Designing a nanobody against an AsnC/Lrp ligand-binding domain

The chemical problem at this site was to cover a β-sheet face that mixed aliphatic and aromatic side chains with polar groups. Burying nonpolar surface is favorable, but a polar group stripped of water usually needs a new partner. The target was a Terrabacteria group protein containing the ligand-binding domain of an AsnC/Lrp transcription regulator. All structures and binding effects here were computed, and none was tested by experiment.

Target sequence: MVQAYVFIQAAMGKPSAVAEALRKLPEVRSAVVVTGPYDVIALVEADDLQVLGRVITEKIQTIEGVERTLTSLVTGI

Starting nanobody: EVQLLESGGGEVQPGGSLRLSCAASGFTYEILFESWYRQAPGKQREWVSTIDADGYTNYAESVKGRFTISRDNAKNTLYLQMSSLRAEDTAVYYCAKLALPPGGSPPELYEYWGQGTLVTVKP

Folding the sequences together gives this model.
């Protein structure tokens, strides 16, 4: 299992709807709306990096209002 | 400097209960996610539970109904109430927090981890 933070730029007016859509995905552990150059941050877990990449491209980036994403792996201890 | 310190681990019989605490010291930042992870010897780190800034909670399927995450903002402390413990719950438990630094915004984020607390559920 791997965990990552996904930073999301959303279209104007869309951040709350994007966060709600993200929370419905089984791979998304949590999502919050933030302020700044990104609008939503999600905590995502997947079986491996290959699966994580597919979740981002096929499930997250396809949500209405998602414009850009940036992924940062949870490094931990 | 922000530091996280876990406590409350120990030995317990199957079916027993423990409450883990994660005390934060240092300045209070905007906390986005507060999470518990665990790692058994020779295994990969496993996500256990998260509470986010909006108060939304979520749990790994293996612990749903047995574990409860909570926080006390006045004490800067995150908790994990563990019940109905099983041998498979034996692990070092870590708390982690994702925070915005003062005056910062994404992607300027800080990830903080504690040193861990050992939970041993006897066979």
């Amino acid at each position: 299992m791997v965990q990552a933070y996904v930073f999301i730029q959303a279209a104007m007016g869309k951040p709350s709807a994007v966060a709600e859509a993200l929370r419905k995905l089984p791979e998304v552990r949590s999502a919050v709306v933030v302020t700044g150059p990104y609008d939503v941050i999600a905590l995502v877990e997947a079986d491996d990096l290959q699966v994580l990449g597919r979740v981002i491209t096929e499930k997250i980036q396809t949500i209405e209002g998602v414009e850009r994403t940036l992924t940062s792996l949870v490094t931990g201890i | 400097e922000v530091q996280l310190l876990e406590s409350g681990g120990g030995e317990v019989q199957p079916g027993g209960s423990l409450r883990l605490s994660c005390a934060a010291s240092g300045f209070t930042y905007e906390i986005l996610f507060e999470s518990w992870y665990r790692q058994a010897p020779g295994k990969q780190r496993e996500w256990v539970s998260t509470i986010d800034a909006d108060g939304y909670t979520n749990y790994a399927e293996s612990v749903k109904g047995r574990f409860t995450i909570s926080r006390d903002n006045a004490k800067n402390t995150l908790y994990l109430q563990m019940s109905s413990l099983r041998a498979e719950d034996t692990a070092v438990y870590y708390c982690a927090k994702l925070a915005l630094p003062p005056g910062g915004s994404p992607p300027e984020l800080y990830e903080y981890w504690g040193q861990g607390t050992l939970v041993t559920v006897k066979p």

Numbering ran sequentially along each chain, without an antibody scheme. In the starting model, binder Phe33 in CDR1 lay on the sheet around target Val32, Ile41 and Leu43. CDR2 met target Arg23, Arg29 and Ser30, CDR3 covered target Tyr5, Phe7 and Tyr38, and framework residues reached both ends of the target chain.

Round 1 made p.Ser35Ile in CDR1, where the serine grazed target Leu43. For this binder, the edit was predicted to hinder binding severely. No reliable pose emerged, so it could only be inferred that the larger, branched isoleucine lacked room.

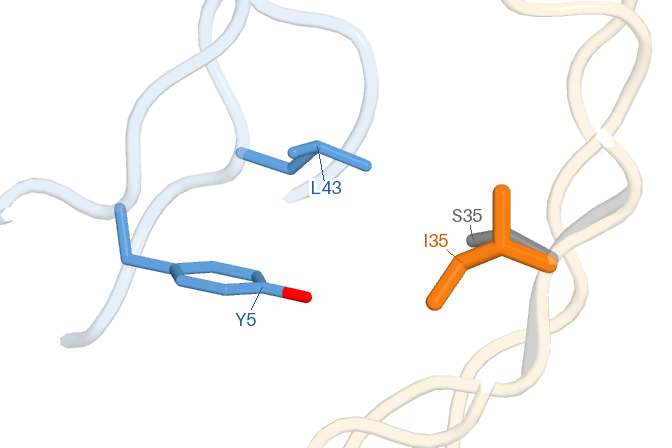
The p.Ser35Ile variant is laid onto the earlier design's pose, with the old side chain gray, the new one orange, and target Tyr5 and Leu43 blue. Throughout, dashed lines are the polar contacts of just the one model drawn; the text goes by what most predictions agree on, which may be fewer bonds.

Round 2 made p.Ala53Ser/p.Glu111Gln. Ala53 in CDR2 had brushed target Val32, and Glu111 in CDR3 had hydrogen-bonded to the backbone of target Gly76. Computed for this pair was weaker binding to the target. The binder could not be placed with confidence, and the effect of adding a hydroxyl could not be separated from that of removing a charge.

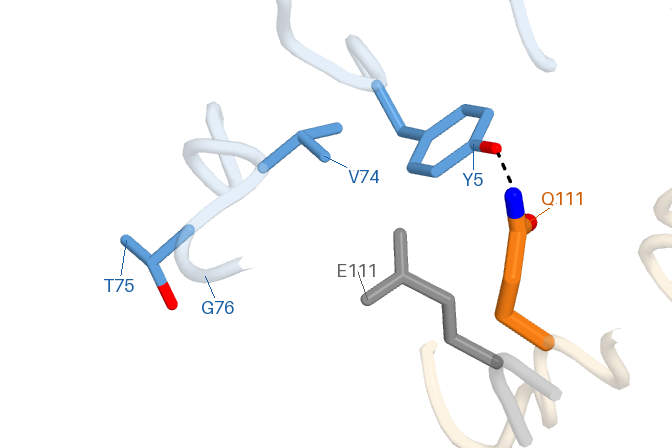
The p.Glu111Gln edit is shown with target Tyr5, Val74 and Gly76.

Round 3 made p.Glu111Lys alone, reversing the charge that met target Gly76. Carrying it, the modelled complex appeared far less stable than the running best. The pose was uncertain, but lysine cannot accept a hydrogen bond as glutamate does, and these surroundings perhaps offered nothing in compensation.

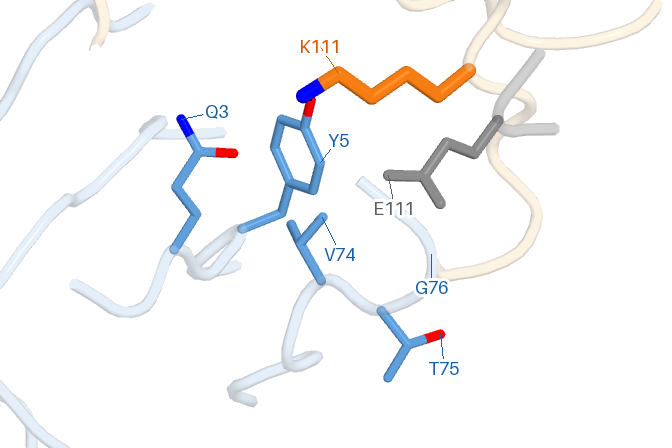
The p.Glu111Lys edit is shown with target Gln3, Tyr5 and Gly76.

Round 4 made p.Leu109Phe/p.Glu111Pro in CDR3, where the leucine rested on target Phe7 and Ile41 and the glutamate bonded to target Gly76. By prediction, the pair probably left the binder holding the target less tightly. There was no dependable pose to inspect; either the ring's bulk or proline's backbone constraint might have disturbed the loop.

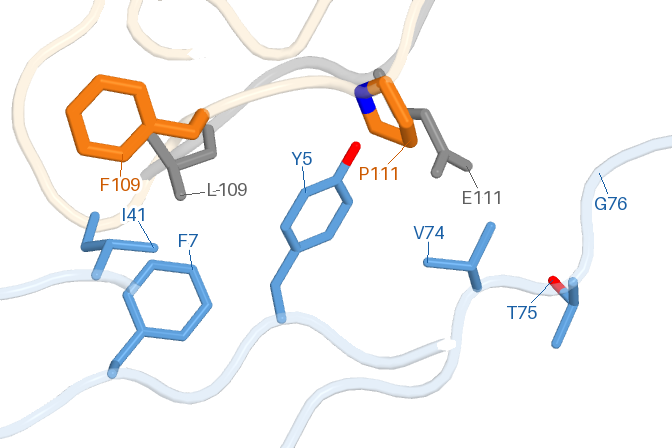
The p.Leu109Phe/p.Glu111Pro edits are shown with target Phe7, Ile41 and Gly76.

Round 5 made p.Ile31Glu/p.Glu111Gln, neutralizing the partner of target Gly76 and charging a CDR1 position that had no lasting target contact. The computed call was that binding went sharply down. With the pose unresolved, contacts could not explain the loss.

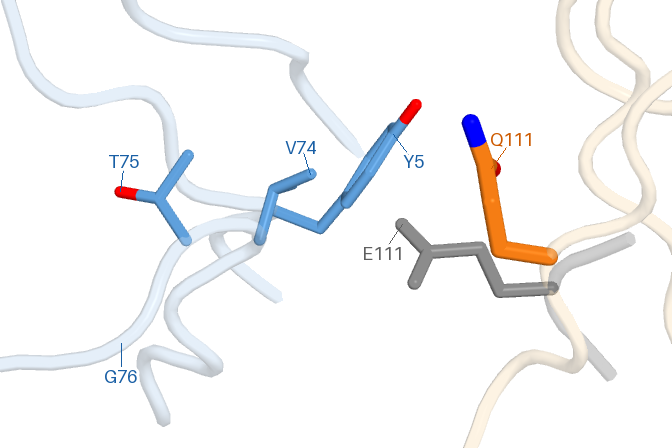
The p.Glu111Gln edit is shown with target Val74, Thr75 and Gly76.

Round 6 made p.Ala53Ser/p.Glu111Leu, again changing the residues beside target Val32 and Gly76. For this binder, the pair was expected to hinder binding greatly. No trustworthy pose resulted, though leucine's inability to form side-chain hydrogen bonds was a plausible cost. The starting design remained the running best.

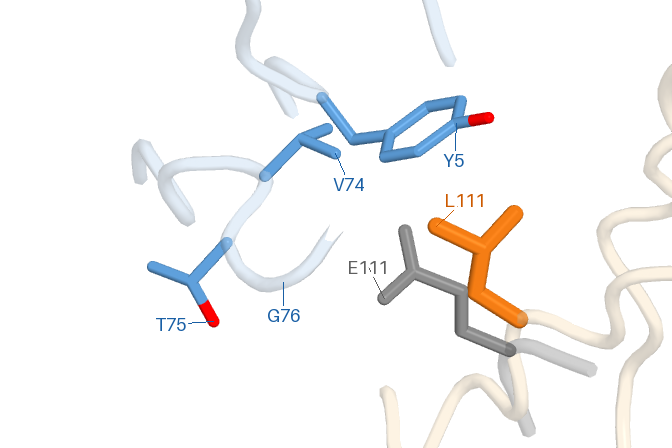
The p.Glu111Leu edit is shown with target Tyr5, Val74 and Gly76.

Round 7 made p.Asp52Ser in CDR2, where the aspartate hydrogen-bonded to target Ser30 and pressed against target Val32. Computed for this edit was tighter binding, and it was carried forward. The serine only skimmed target Arg23, Ser30 and Val32. Partly burying a carboxylate against valine had perhaps cost more than its hydrogen bond repaid.

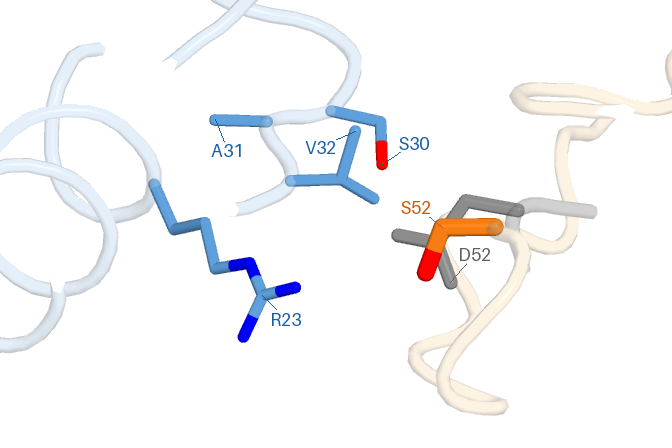
The p.Asp52Ser edit is shown with target Arg23, Ser30 and Val32.

Round 8 made p.Glu111Lys on this new running best, in which the glutamate hydrogen-bonded to target Tyr5. Carrying the edit, the modelled complex appeared much less stable. Lysine also bonded to that tyrosine, while binder Pro106 lost touch with target Pro37. Since a hydrogen bond survived, the trouble may have been a positive charge poorly accommodated by its neighbors.

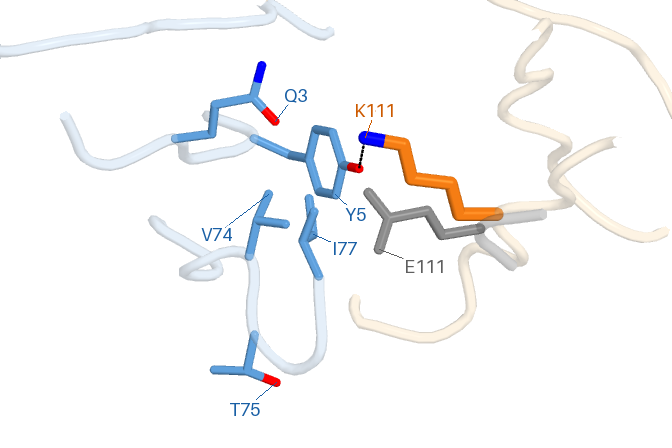
The p.Glu111Lys edit is shown with target Gln3, Tyr5 and Ile77.

Round 9 made p.Tyr56Phe/p.Leu98Val. Tyr56 in CDR2 had leaned on Arg23 in a target helix, and Leu98 in CDR3 on target Tyr5. The pair probably left the binder holding more tightly, according to the prediction, and both edits were kept. Each new residue retained its partner. Binder Phe33 and Glu111 gained packing against target Tyr5, while binder Trp113 lost it against target Ile77. The smaller valine may have let its neighbors settle around the tyrosine, but neither edit was tried alone.

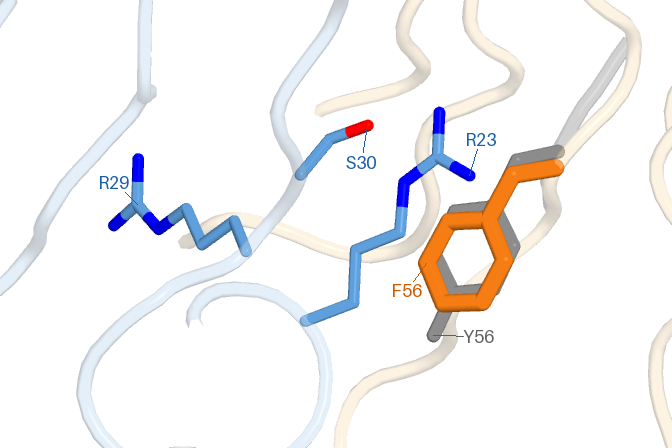
The p.Tyr56Phe edit is shown with target Arg23, Arg29 and Ser30.

Round 10 made p.Val98Asp/p.Glu111Lys. Both old residues had lain against target Tyr5, the glutamate also hydrogen-bonding to it. The computed call was that binding went up, and this became the running best. Binder Asp98 both touched and hydrogen-bonded to target Tyr5. Binder Lys111 hydrogen-bonded to target Gln3, made a backbone hydrogen bond with target Tyr5, and lay along target Val74 and Ile77. Binder Leu32 also reached target Ile41, while binder Phe33 left target Tyr5. Because lysine alone had fared badly, the aspartate plausibly balanced its charge or helped position it.

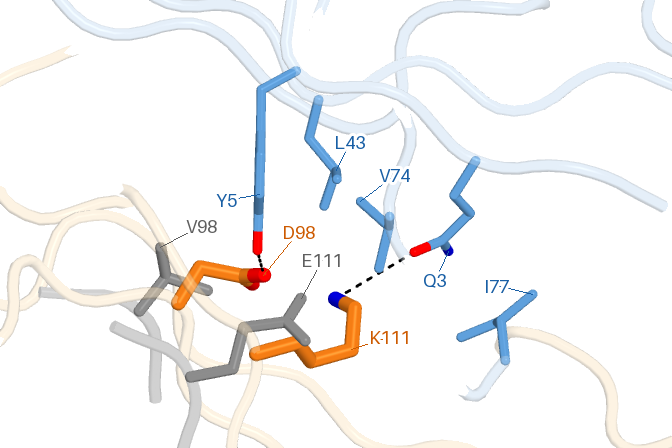
The p.Val98Asp/p.Glu111Lys edits are shown with target Gln3, Tyr5, Val74 and Ile77.

Round 11 made p.Asp98Leu/p.Lys111Gln, removing both charges from the contacts around target Gln3 and Tyr5. For this binder, the pair was predicted to hinder binding heavily. Leucine merely rested on target Tyr5, and glutamine hydrogen-bonded to it without reaching target Gln3, Val74 or Ile77. The thinner polar network and lost packing probably both contributed.

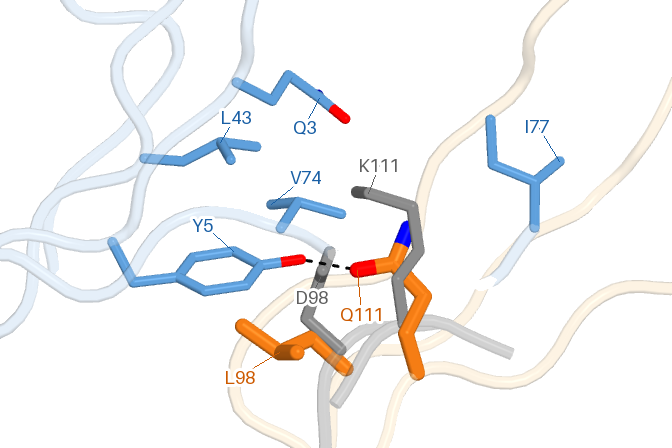
The p.Asp98Leu/p.Lys111Gln edits are shown with target Gln3, Tyr5 and Val74.

Round 12 made p.Leu32Ile/p.Pro106Glu. Leu32 in CDR1 had covered target Val34 and Ile41, and Pro106 in CDR3 target Phe7 and Tyr38. Computed binding was essentially unaltered, so the running best stood. Isoleucine only grazed target Val32 and Val34, glutamate found no steady partner, and binder Lys111 lost its backbone bond with target Tyr5. New packing may have compensated, with binder Ser52 and Asp54 on target Val32 and binder Leu100 on target Ile41.

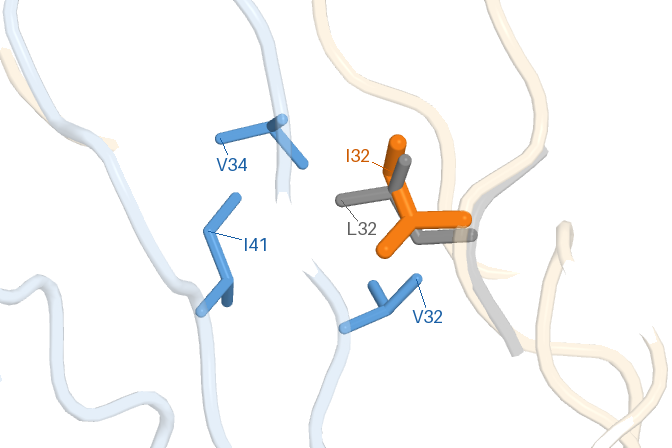
The p.Leu32Ile edit is shown with target Val32, Val34 and Ile41.

Round 13 made p.Asp98Leu/p.Leu109Phe. The aspartate had bonded to target Tyr5, and the leucine had sat among target Tyr5, Phe7 and Ile41. Carrying both edits, the modelled complex appeared far less stable than the running best. Binder Leu98 kept the packing without the hydrogen bond, and binder Phe109 traded target Ile41 for Ser72. CDR1 contacts shifted, and binder Lys111 lost its backbone bond. This fitted the idea that the lysine needed the aspartate, although the phenylalanine could have shared the blame.

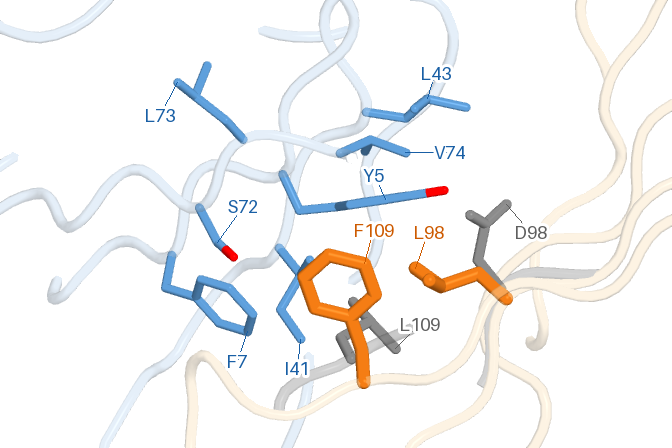
The p.Asp98Leu/p.Leu109Phe edits are shown with target Tyr5, Phe7, Ile41 and Ser72.

Round 14 made p.Tyr110Arg in CDR3, where the tyrosine had only glancing contact with target Tyr5. By prediction, this probably left the binder holding just as tightly, and it was not kept. Arginine's contact was equally faint, suggesting a side chain of little importance to the interface, although binder Pro107 slipped off target Leu70.

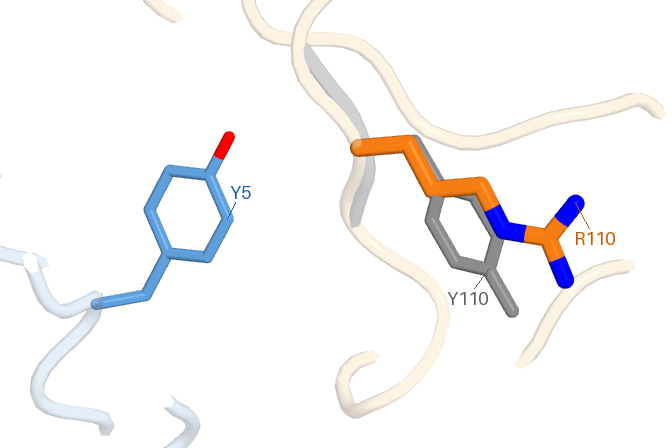
The p.Tyr110Arg edit is shown with target Tyr5.

Round 15 made p.Phe33Leu/p.Ser52Thr. The phenylalanine had spanned target Ser30 to Val32 and Ile41 to Leu43, while the serine had brushed target Arg23 and Ser30 to Val32. The computed call was that binding went steeply down. Leucine retained only target Val32 and Leu43, and threonine settled against that valine. Binder Leu32 lost target Ile41, and binder Lys111 its bond to target Gln3. Reduced coverage of the sheet seemed the likely cause, though a cost from threonine could not be excluded.

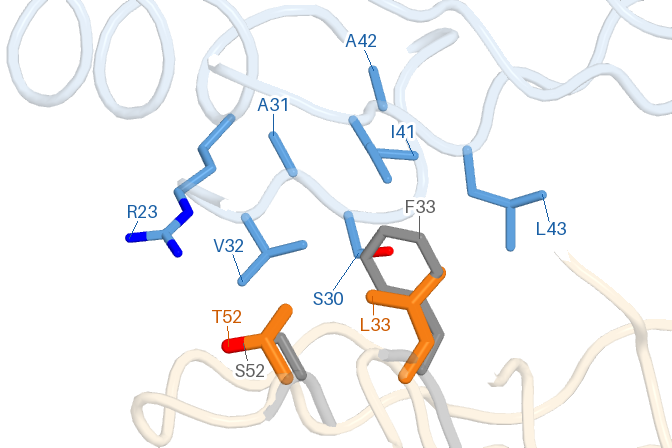
The p.Phe33Leu/p.Ser52Thr edits are shown with target Ser30, Val32, Ile41 and Leu43.

Round 16 made p.Phe56Pro/p.Leu109Ile, replacing the ring on target Arg23 and the leucine among target Tyr5, Phe7 and Ile41. For this binder, the pair was expected to hinder binding. Both replacements kept those partners. Binder Asp54 reached target Val32 and binder Pro107 gained a backbone hydrogen bond with target Ser72, but binder Lys111 lost its own with target Tyr5. These mixed changes did not clearly explain the result.

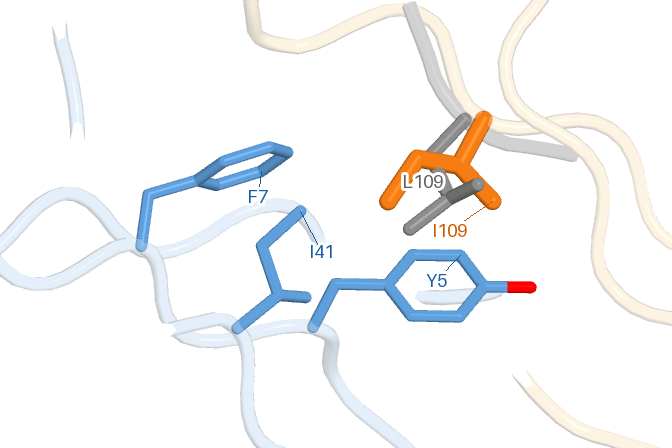
The p.Leu109Ile edit is shown with target Tyr5, Phe7 and Ile41.

Round 17 made p.Phe33Gln/p.Asp98Tyr, changing the ring that spanned the target sheet and the carboxylate bonded to target Tyr5. Computed for this pair was much weaker binding, with no reliable pose. A polar amide probably suited the nonpolar patch poorly, and tyrosine may have crowded its site or left the charge of binder Lys111 unbalanced.

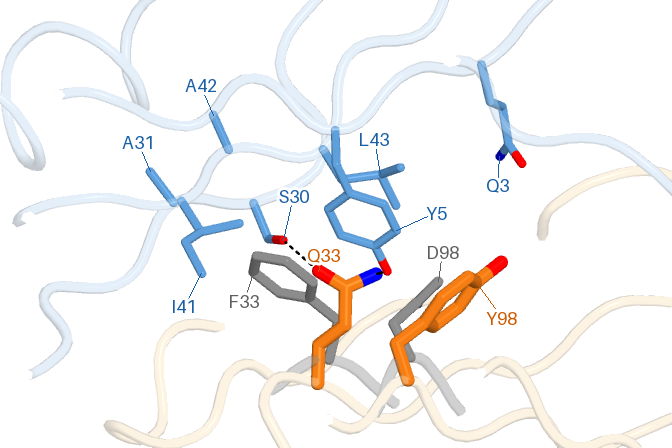
The p.Phe33Gln/p.Asp98Tyr edits are shown with target Tyr5, Ile41 and Leu43.

Round 18 made p.Leu32Trp/p.Pro106Ile, where the leucine met target Val34 and Ile41 and the proline met target Phe7 and Tyr38. Carrying them, the modelled complex appeared about as stable as the running best, which was retained. Both kept their partners; tryptophan added target Val32, as did binder Asp54, and isoleucine added target Val34. Extra nonpolar contact here apparently brought no net benefit.

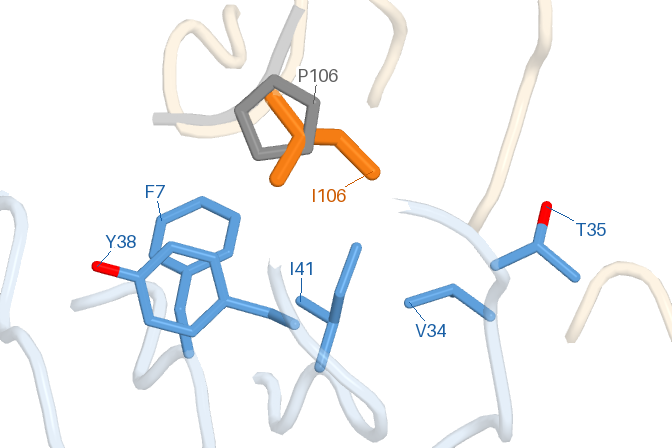
The p.Pro106Ile edit is shown with target Phe7, Val34 and Tyr38.

The best design overall came from round 10 and differed from the start by p.Asp52Ser/p.Tyr56Phe/p.Leu98Asp/p.Glu111Lys. It was predicted to bind far better than the starting nanobody, through a confidently modelled interface.

Final sequence: EVQLLESGGGEVQPGGSLRLSCAASGFTYEILFESWYRQAPGKQREWVSTISADGFTNYAESVKGRFTISRDNAKNTLYLQMSSLRAEDTAVYYCAKDALPPGGSPPELYKYWGQGTLVTVKP

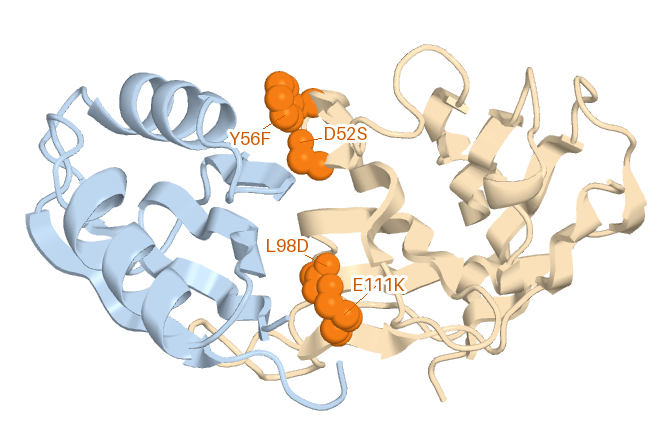
The whole final complex is shown with the target pale blue, the binder pale orange, and side chains that differ from the start as orange spheres.

The predictions favored a nonpolar core with well-matched polar groups beside it. In the core, an aromatic ring at binder position 33 covered target Val32, Ile41 and Leu43, and leucine at binder position 109 met target Tyr5, Phe7 and Ile41, though neither was edited alone. Around target Gln3 and Tyr5, they favored binder Asp98 and Lys111 together, with the lysine also reaching target Val74 and Ile77. In CDR2, they preferred small, neutral serine to aspartate at 52, with binder Asp54 forming a salt bridge to target Arg23 and binder Phe56 resting against it.

Binder positions 32, 106 and 110 tolerated the replacements tried, without predicted gain. The predictions argued against isoleucine at binder position 35 and against Lys111 without Asp98. With less certainty about individual edits, they also disfavored losing the binder's ring at 33, an uncharged residue at 111, and proline at 56.